Q: The target is a polyketide cyclase/dehydrase from Pseudomonadota: MGRLMNNENVWRKTYTRTVNSNPQAIWQAFVDTANWKDWNPGVKSIDIEGPFTTGTAFTMELPEGEVVRSRLSEVAQEKYFIDETWVDDTRVTVEHRIEVTATGQCTLIYAITTQGPQAQAFGEGISADFPEVMAGLEKYLVEKGVK

The starting minibinder is: MSKEEVKEIFAELKEKFPKNKELVEELEETLEEAVEEGVDVENLKFYFNALIKDPDSPSLNRALFAFAAKAIKKKYPDSENLKKALELAKEIKK

Co-folded model of the target and the binder:
Amino acid sequence: MGRLMNNENVWRKTYTRTVNSNPQAIWQAFVDTANWKDWNPGVKSIDIEGPFTTGTAFTMELPEGEVVRSRLSEVAQEKYFIDETWVDDTRVTVEHRIEVTATGQCTLIYAITTQGPQAQAFGEGISADFPEVMAGLEKYLVEKGVK
Amino acid sequence: MSKEEVKEIFAELKEKFPKNKELVEELEETLEEAVEEGVDVENLKFYFNALIKDPDSPSLNRALFAFAAKAIKKKYPDSENLKKALELAKEIKK
């Protein structure tokens, strides 16, 4: 069976932002899914079906009312998490990673991978706002007095 | 992307999406307006090419139209045709 073409329909892009905050504050904002709406313009609400750990499913309501079901495919506390969403046969994963320099400066990394039909169009469309999402998170944390 | 390229792409979209012809026409008018006003819309071409190519899934089609409309709005937000397109896009679901 020569069905390896799904792997050839893989698209990936990485967005990076150095943020004026600390890893613990960023992580707490990630885990606090009830308040994503306060900094992430792509989220109206999240309904998480358990703790913020590997395997937990969640449902995200978008501002236009669309509802998307996703799963935490991997969670490494205070380092990164990956969520996975399927749209028909197209798989979307987003890694949200926190890295720290030797001087304590934080780098926030959002890495999206899409594979399957229309991988590039989905990847570009989903991640188009990631720079604004990451900036919004920083603004949210700064305004809360967290560094 | 020129107005002529917009017309060519959208002629194919109208053929492929006859049940969504009004939506396609509103997007076409929006892009022609944007091009006339000097907005660079070349990077939007791949959304429309993806719609033309397949796989003709209602979920994929709806998402691609929504992504395209959102991308246009970011570059050219003040269009009545786009406003109509956004309303029509909400109804593609099925």

A: All structures and binding outcomes here are computed predictions, not measurements.

Q: Should the binder edits L60D/F67M go into the affinity-maturation round?

A: No; they are predicted to undermine binding severely. In the starting design, binder helix 4 rests L60 against target V87, P117 and F122, and F67 against target F122, G125 and I126. The mutant has no reliable pose. Burying a charged aspartate in that nonpolar patch is probably costly, though either edit could be responsible. The start remains the incumbent.

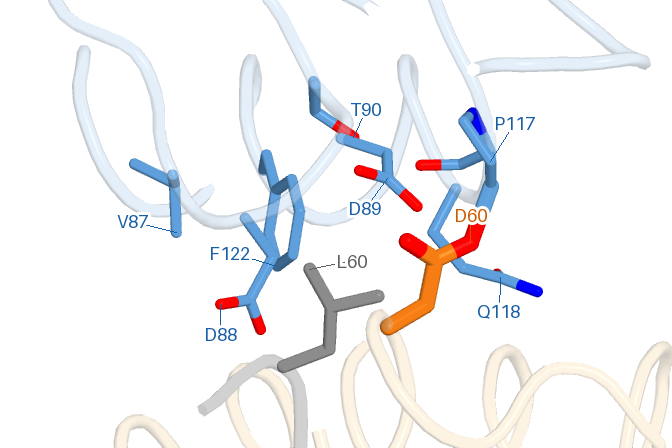
L60D beside target V87, P117 and F122, with the old side chain gray, the new one orange and target residues blue. Only one of the repeated predictions is pictured each time, with dashes for its possible hydrogen bonds; a bond that most other predictions lack is treated as absent in the text.

Q: Does P55D/F67M retain less affinity than the incumbent?

A: Yes, far less in the prediction, and it cannot be placed with confidence. The binder's loop residue P55 lies against target P117 and Q118, and aspartate would trade its rigid ring for a charge. F67M appears in both mutants so far, making it a suspect, but neither isolates it.

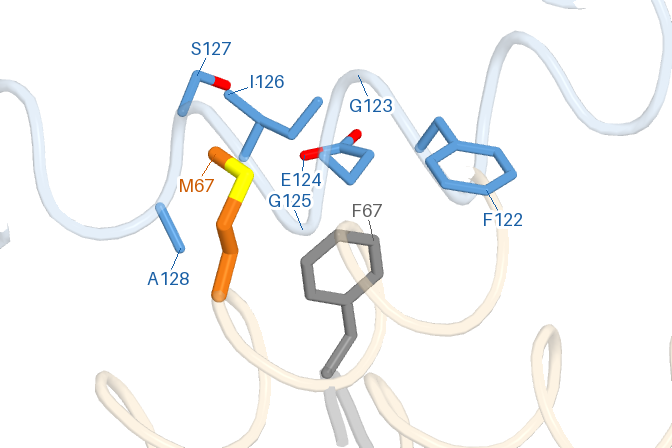
F67M laid onto the incumbent's pose, near target F122, G125 and I126.

Q: Would swapping the incumbent for K90H/K93H improve our hit?

A: No, it is a predicted setback, with an uncertain pose. Binder K90, in helix 5, only grazes target E64, and the loop residue K93 has no lasting contact. Losing positive charge near an acidic surface may matter, but the contacts explain little.

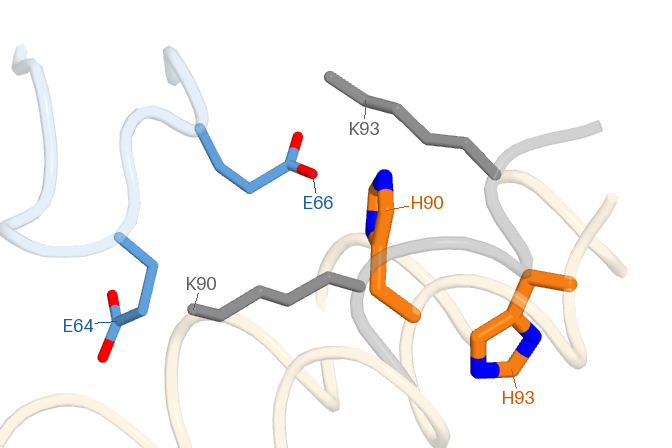
K90H/K93H, with target E64 and E66.

Q: Is S57Y/K74Y an improvement or a regression in binding?

A: A predicted regression. Binder S57 hydrogen-bonds to target D88 from a loop, while K74 in helix 4 forms a salt bridge with target E132. No dependable pose emerges, so crowding at 57 and the missing charge at 74 are only possible causes.

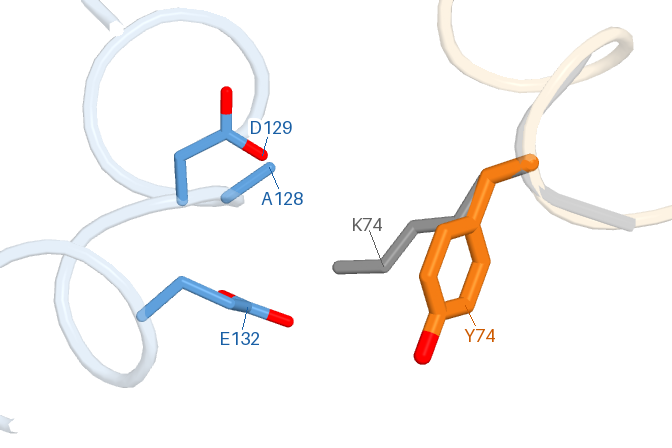
K74Y overlaid on the incumbent's pose, near target A128, D129 and E132.

Q: What consequence does S59R/L60Y have for binding?

A: Predicted binding becomes stronger, and this mutant becomes the incumbent. In binder helix 4, S59 only brushes target V87 and D88, whereas R59 packs against both and forms a salt bridge with target E66.

Binder Y60 keeps leucine's contacts with target V87, P117 and F122 and extends to D88, T90 and Q118. It also hydrogen-bonds to the target's T90 side chain and the backbone of V87, D89 and T90. Tyrosine seems to suit this site by offering a ring for the nonpolar part and a hydroxyl for the polar edge. Binder S57 loses its hydrogen bond to target D88, and the net gain cannot be divided between the edits.

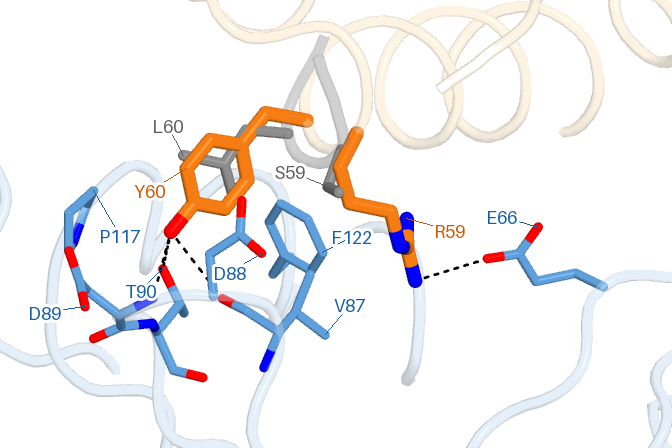
S59R/L60Y among target E66, V87, D88, T90, P117 and F122.

Q: Does F46Y/Y47I bind more tightly than the new incumbent?

A: No; modelled binding is much weaker, with no trustworthy pose. In binder helix 3, F46 sits against target Q120, A121 and E124, while Y47 covers target A121 and G125 and hydrogen-bonds to the G125 backbone. Isoleucine has neither tyrosine's flat ring nor its hydroxyl, and the added hydroxyl at 46 may also fit poorly.

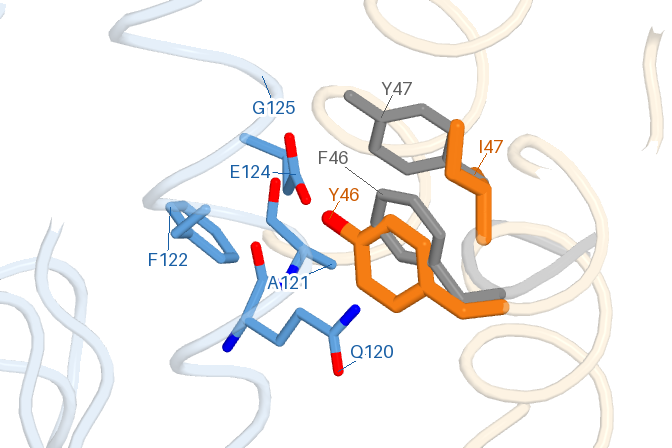
F46Y/Y47I laid onto the incumbent's pose, beside target Q120, A121, E124 and G125.

Q: Should Y60H/K74Y be carried into affinity maturation?

A: No; the pair is expected to weaken binding greatly, and its placement is unresolved. Histidine is shorter than binder Y60 and probably cannot reproduce its hydrogen bonds to target V87, D89 and T90. Binder K74, which in this incumbent bonds to the backbone of target A128, is replaced too.

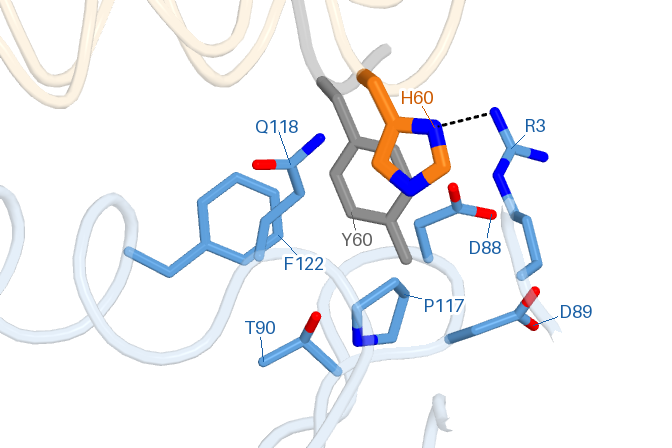
Y60H near target D88, D89, T90, P117 and F122.

Q: Does Y60L/F67R hold less affinity than the incumbent?

A: Yes, much less by prediction, with no convincing pose. Returning to leucine removes the hydroxyl of binder Y60, while arginine brings a charge where F67 meets target A121, F122, G125 and I126. The starting design docks with L60, so I suspect the arginine adds considerable harm.

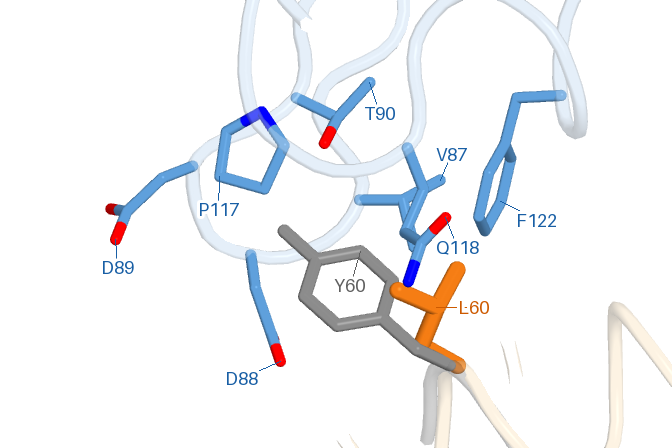
Y60L overlaid on the incumbent's pose, near target V87, T90, P117 and F122.

Q: Would replacing the incumbent with F46I/D54H give us a better hit?

A: Yes, a large predicted improvement, and it takes over as incumbent, keeping R59 and Y60. Binder I46 still packs against target Q120 and A121 but gives up phenylalanine's contact with E124. In the binder loop, D54 scarcely reaches target Q118, whereas H54 settles against it.

A more compact side chain may fit the target helix better, and removing aspartate may ease repulsion from an acidic surface. These modest contact changes do not fully explain so large a gain, and neither edit can claim it alone.

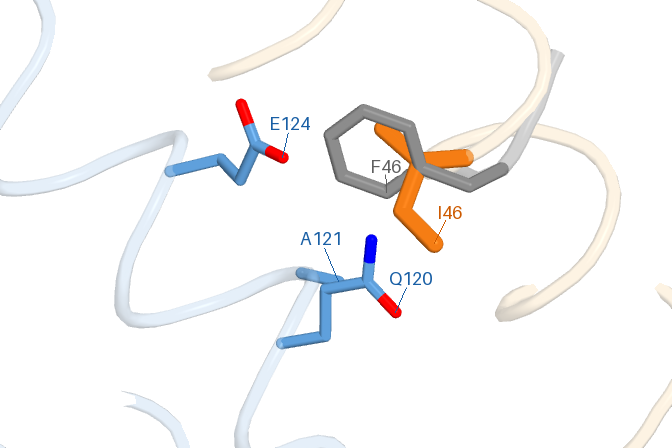
F46I beside target Q120, A121 and E124.

Q: Is Y47A/K74R a step forward or back for binding?

A: A long step back in the model, leaving no credible pose. Alanine removes the binder ring that covers target A121 and G125. Glycine has no side chain, so it leaves a flat patch that an aromatic ring can lie on. K74R keeps its charge but could still disturb the bond to target A128.

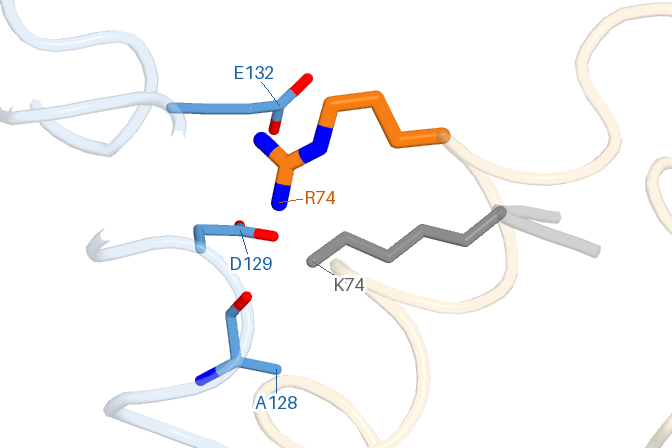
K74R laid onto the incumbent's pose, near target A128, D129 and E132.

Q: What does Y47V/K90N do to binding?

A: Computed binding becomes far weaker, and the pose is uncertain. Valine is nonpolar but probably too short to replace binder Y47 over target G125. Binder K90 hardly touches target E64, which makes position 47 the likelier cause.

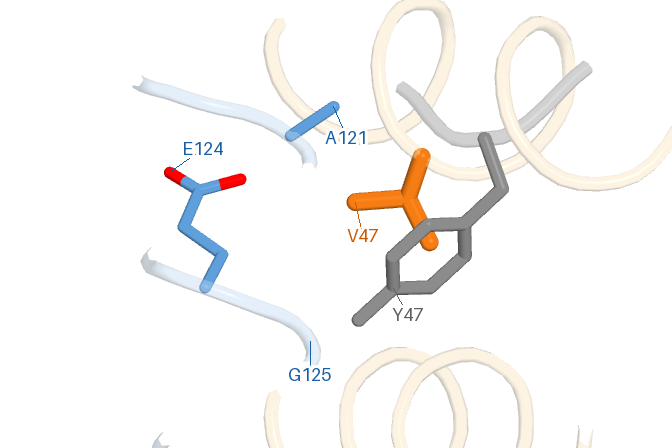
Y47V beside target A121, E124 and G125.

Q: Does Y60Q/F67L grip the target more tightly than the incumbent?

A: No; predicted binding is weaker. Binder Q60 keeps hydrogen bonds to the target's V87 backbone and T90 side chain, but loses those to the D89 and T90 backbone, along with packing on T90, P117 and Q118. Binder L67 reaches target F122 and G125 but no longer I126.

Elsewhere, binder R62 loses its salt bridge to target E66, while I46 gains contact with target E124 and R59 bonds to the backbone of target W86. These additions apparently do not make up for the reach of the aromatic rings.

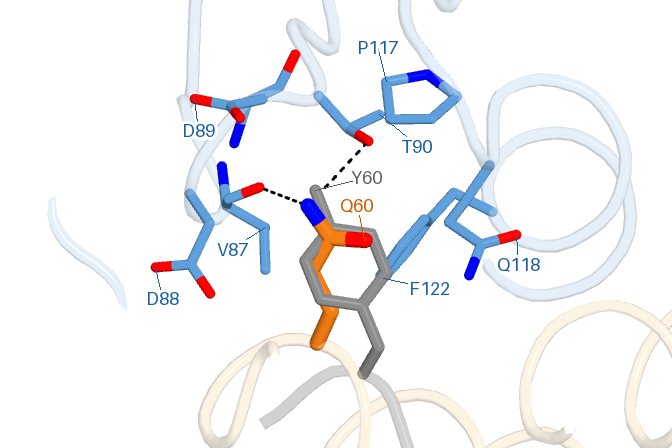
Y60Q among target V87, D88, T90, P117 and F122.

Q: Does I46V/L64F belong in the maturation round?

A: No; it is predicted to damage binding badly, and no firm pose results. Valine shortens the binder side chain touching target Q120 and A121, while phenylalanine enlarges L64, which meets target F122 from helix 4. A gap at one site or crowding at the other could explain it.

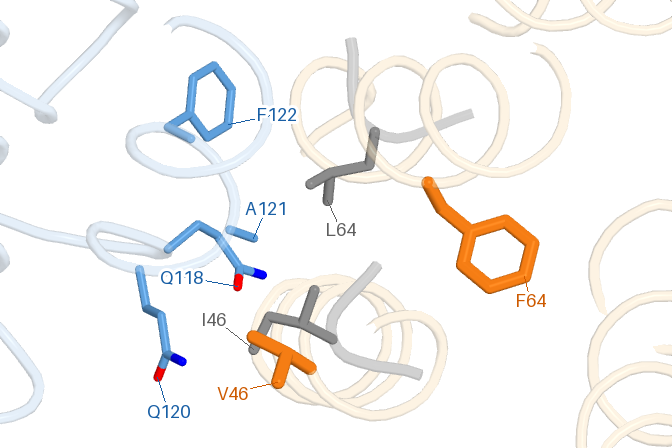
I46V/L64F overlaid on the incumbent's pose, near target Q120, A121 and F122.

Q: Does Y60L/L64K retain less affinity than the incumbent?

A: Yes, its expected affinity is far lower, and it has no reliable placement. Leucine cannot make binder Y60's hydrogen bonds around target T90, and lysine at 64 would put a charge against the nonpolar ring of target F122.

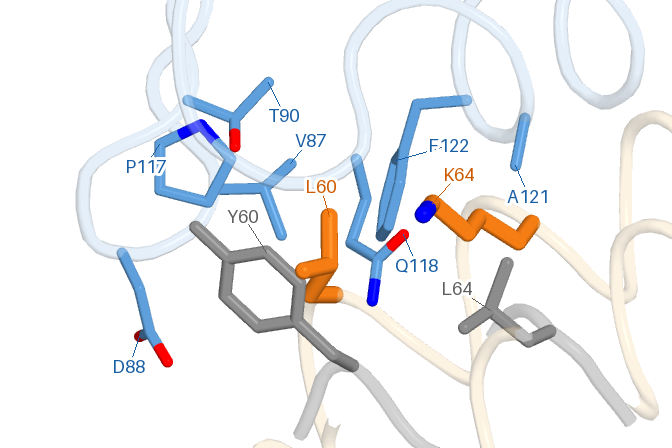
Y60L/L64K laid onto the incumbent's pose, near target V87, T90, P117 and F122.

Q: Would switching to R62Y/A63D improve the hit?

A: No, it is a major predicted setback, without a dependable pose. In binder helix 4, R62 pairs with target E66 and A63 tucks against target F122. Tyrosine cannot keep that salt bridge, and aspartate is probably too large and polar for alanine's place.

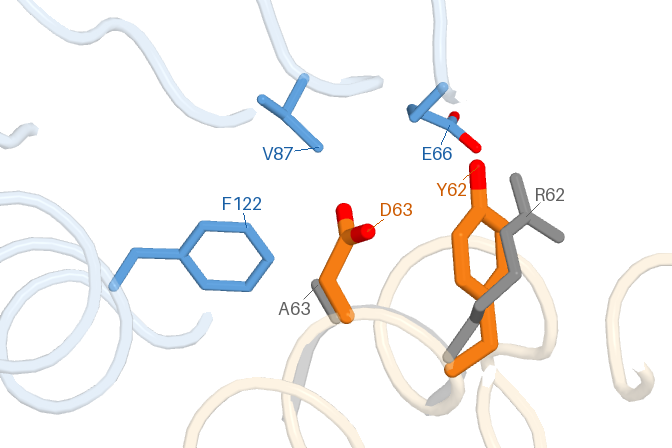
R62Y/A63D overlaid on the incumbent's pose, with target E66, V87 and F122.

Q: Is K74I/K90N an improvement or a regression?

A: A regression in computed binding. Binder I74 packs against target A128 and D129 in place of lysine's hydrogen bond to the A128 backbone. Binder N90 contacts target E64 and bonds to its backbone, where K90 only grazes it. Meanwhile, binder Y60 loses its bond to the target's T90 backbone. The lost bonds and positive charges may outweigh the new contacts.

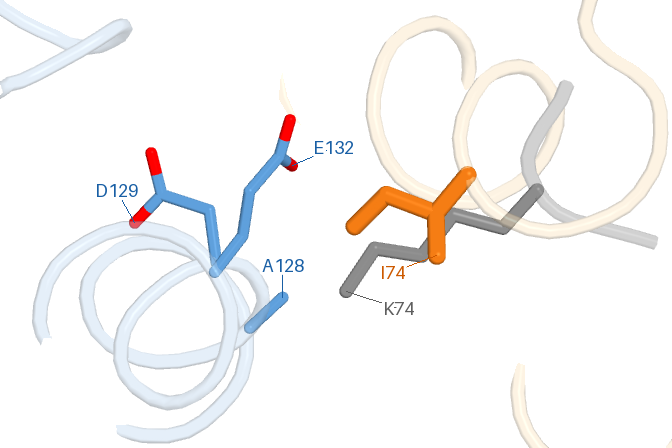
K74I beside target A128, D129 and E132.

Q: How does Y47T/K74R affect binding?

A: Predicted binding becomes much weaker, with no settled pose. Threonine has a hydroxyl but lacks the reach and flat face that binder Y47 presents to target A121 and G125. That fits the other replacements at 47, although K74R could contribute by altering the bond to target A128.

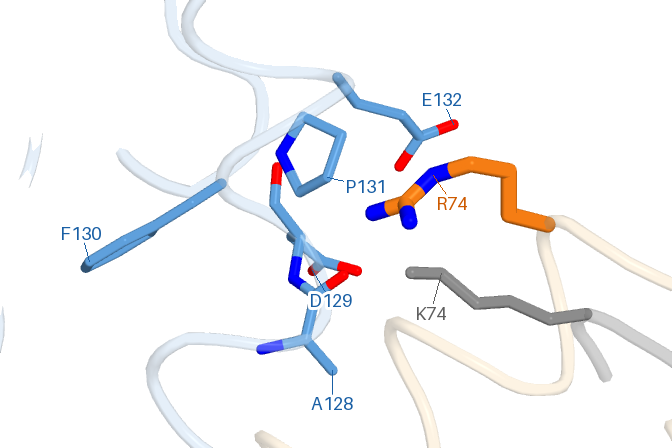
K74R laid onto the incumbent's pose, near target A128, D129, P131 and E132.

Q: Which design comes out best overall?

A: The incumbent carrying F46I/D54H/S59R/L60Y ranks far above the start and has a confidently predicted interface. Its sequence is: MSKEEVKEIFAELKEKFPKNKELVEELEETLEEAVEEGVDVENLKIYFNALIKHPDSPRYNRALFAFAAKAIKKKYPDSENLKKALELAKEIKK

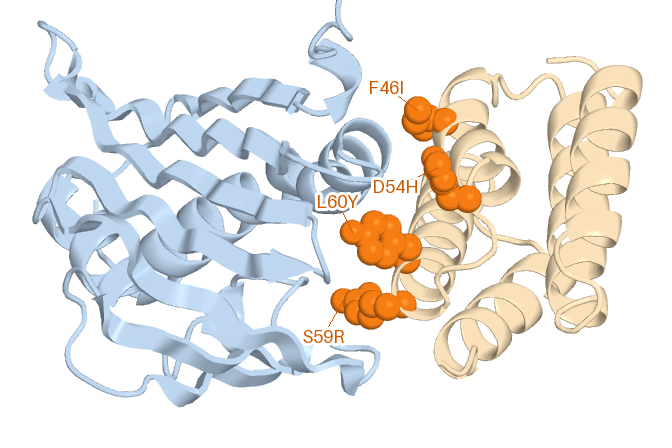
The whole complex, with the target pale blue, the binder pale orange and the F46I/D54H/S59R/L60Y side chains as orange spheres.

Q: What does this target want from a binder?

A: The predictions favor a nonpolar cluster around target F122, built from binder Y60, a small A63, L64 and an aromatic F67. Tyrosine at 60 also supplies hydrogen bonds to target V87, D89 and T90. Along the target helix, they favor binder I46 against Q120 and A121, and the ring of binder Y47 over G125. Binder H54 and the backbone of A50 engage target Q118.

At the edges, positive side chains appear useful: binder R59 and R62 pair with target E66, and K74 bonds to the backbone of target A128.

The predictions disfavor charge at binder positions 60, 63, 64 and 67, smaller replacements for Y47, Y60 or F67, extra bulk at 64, and removal of peripheral positive charges. Because every mutant combines two edits, each single-position preference remains an inference.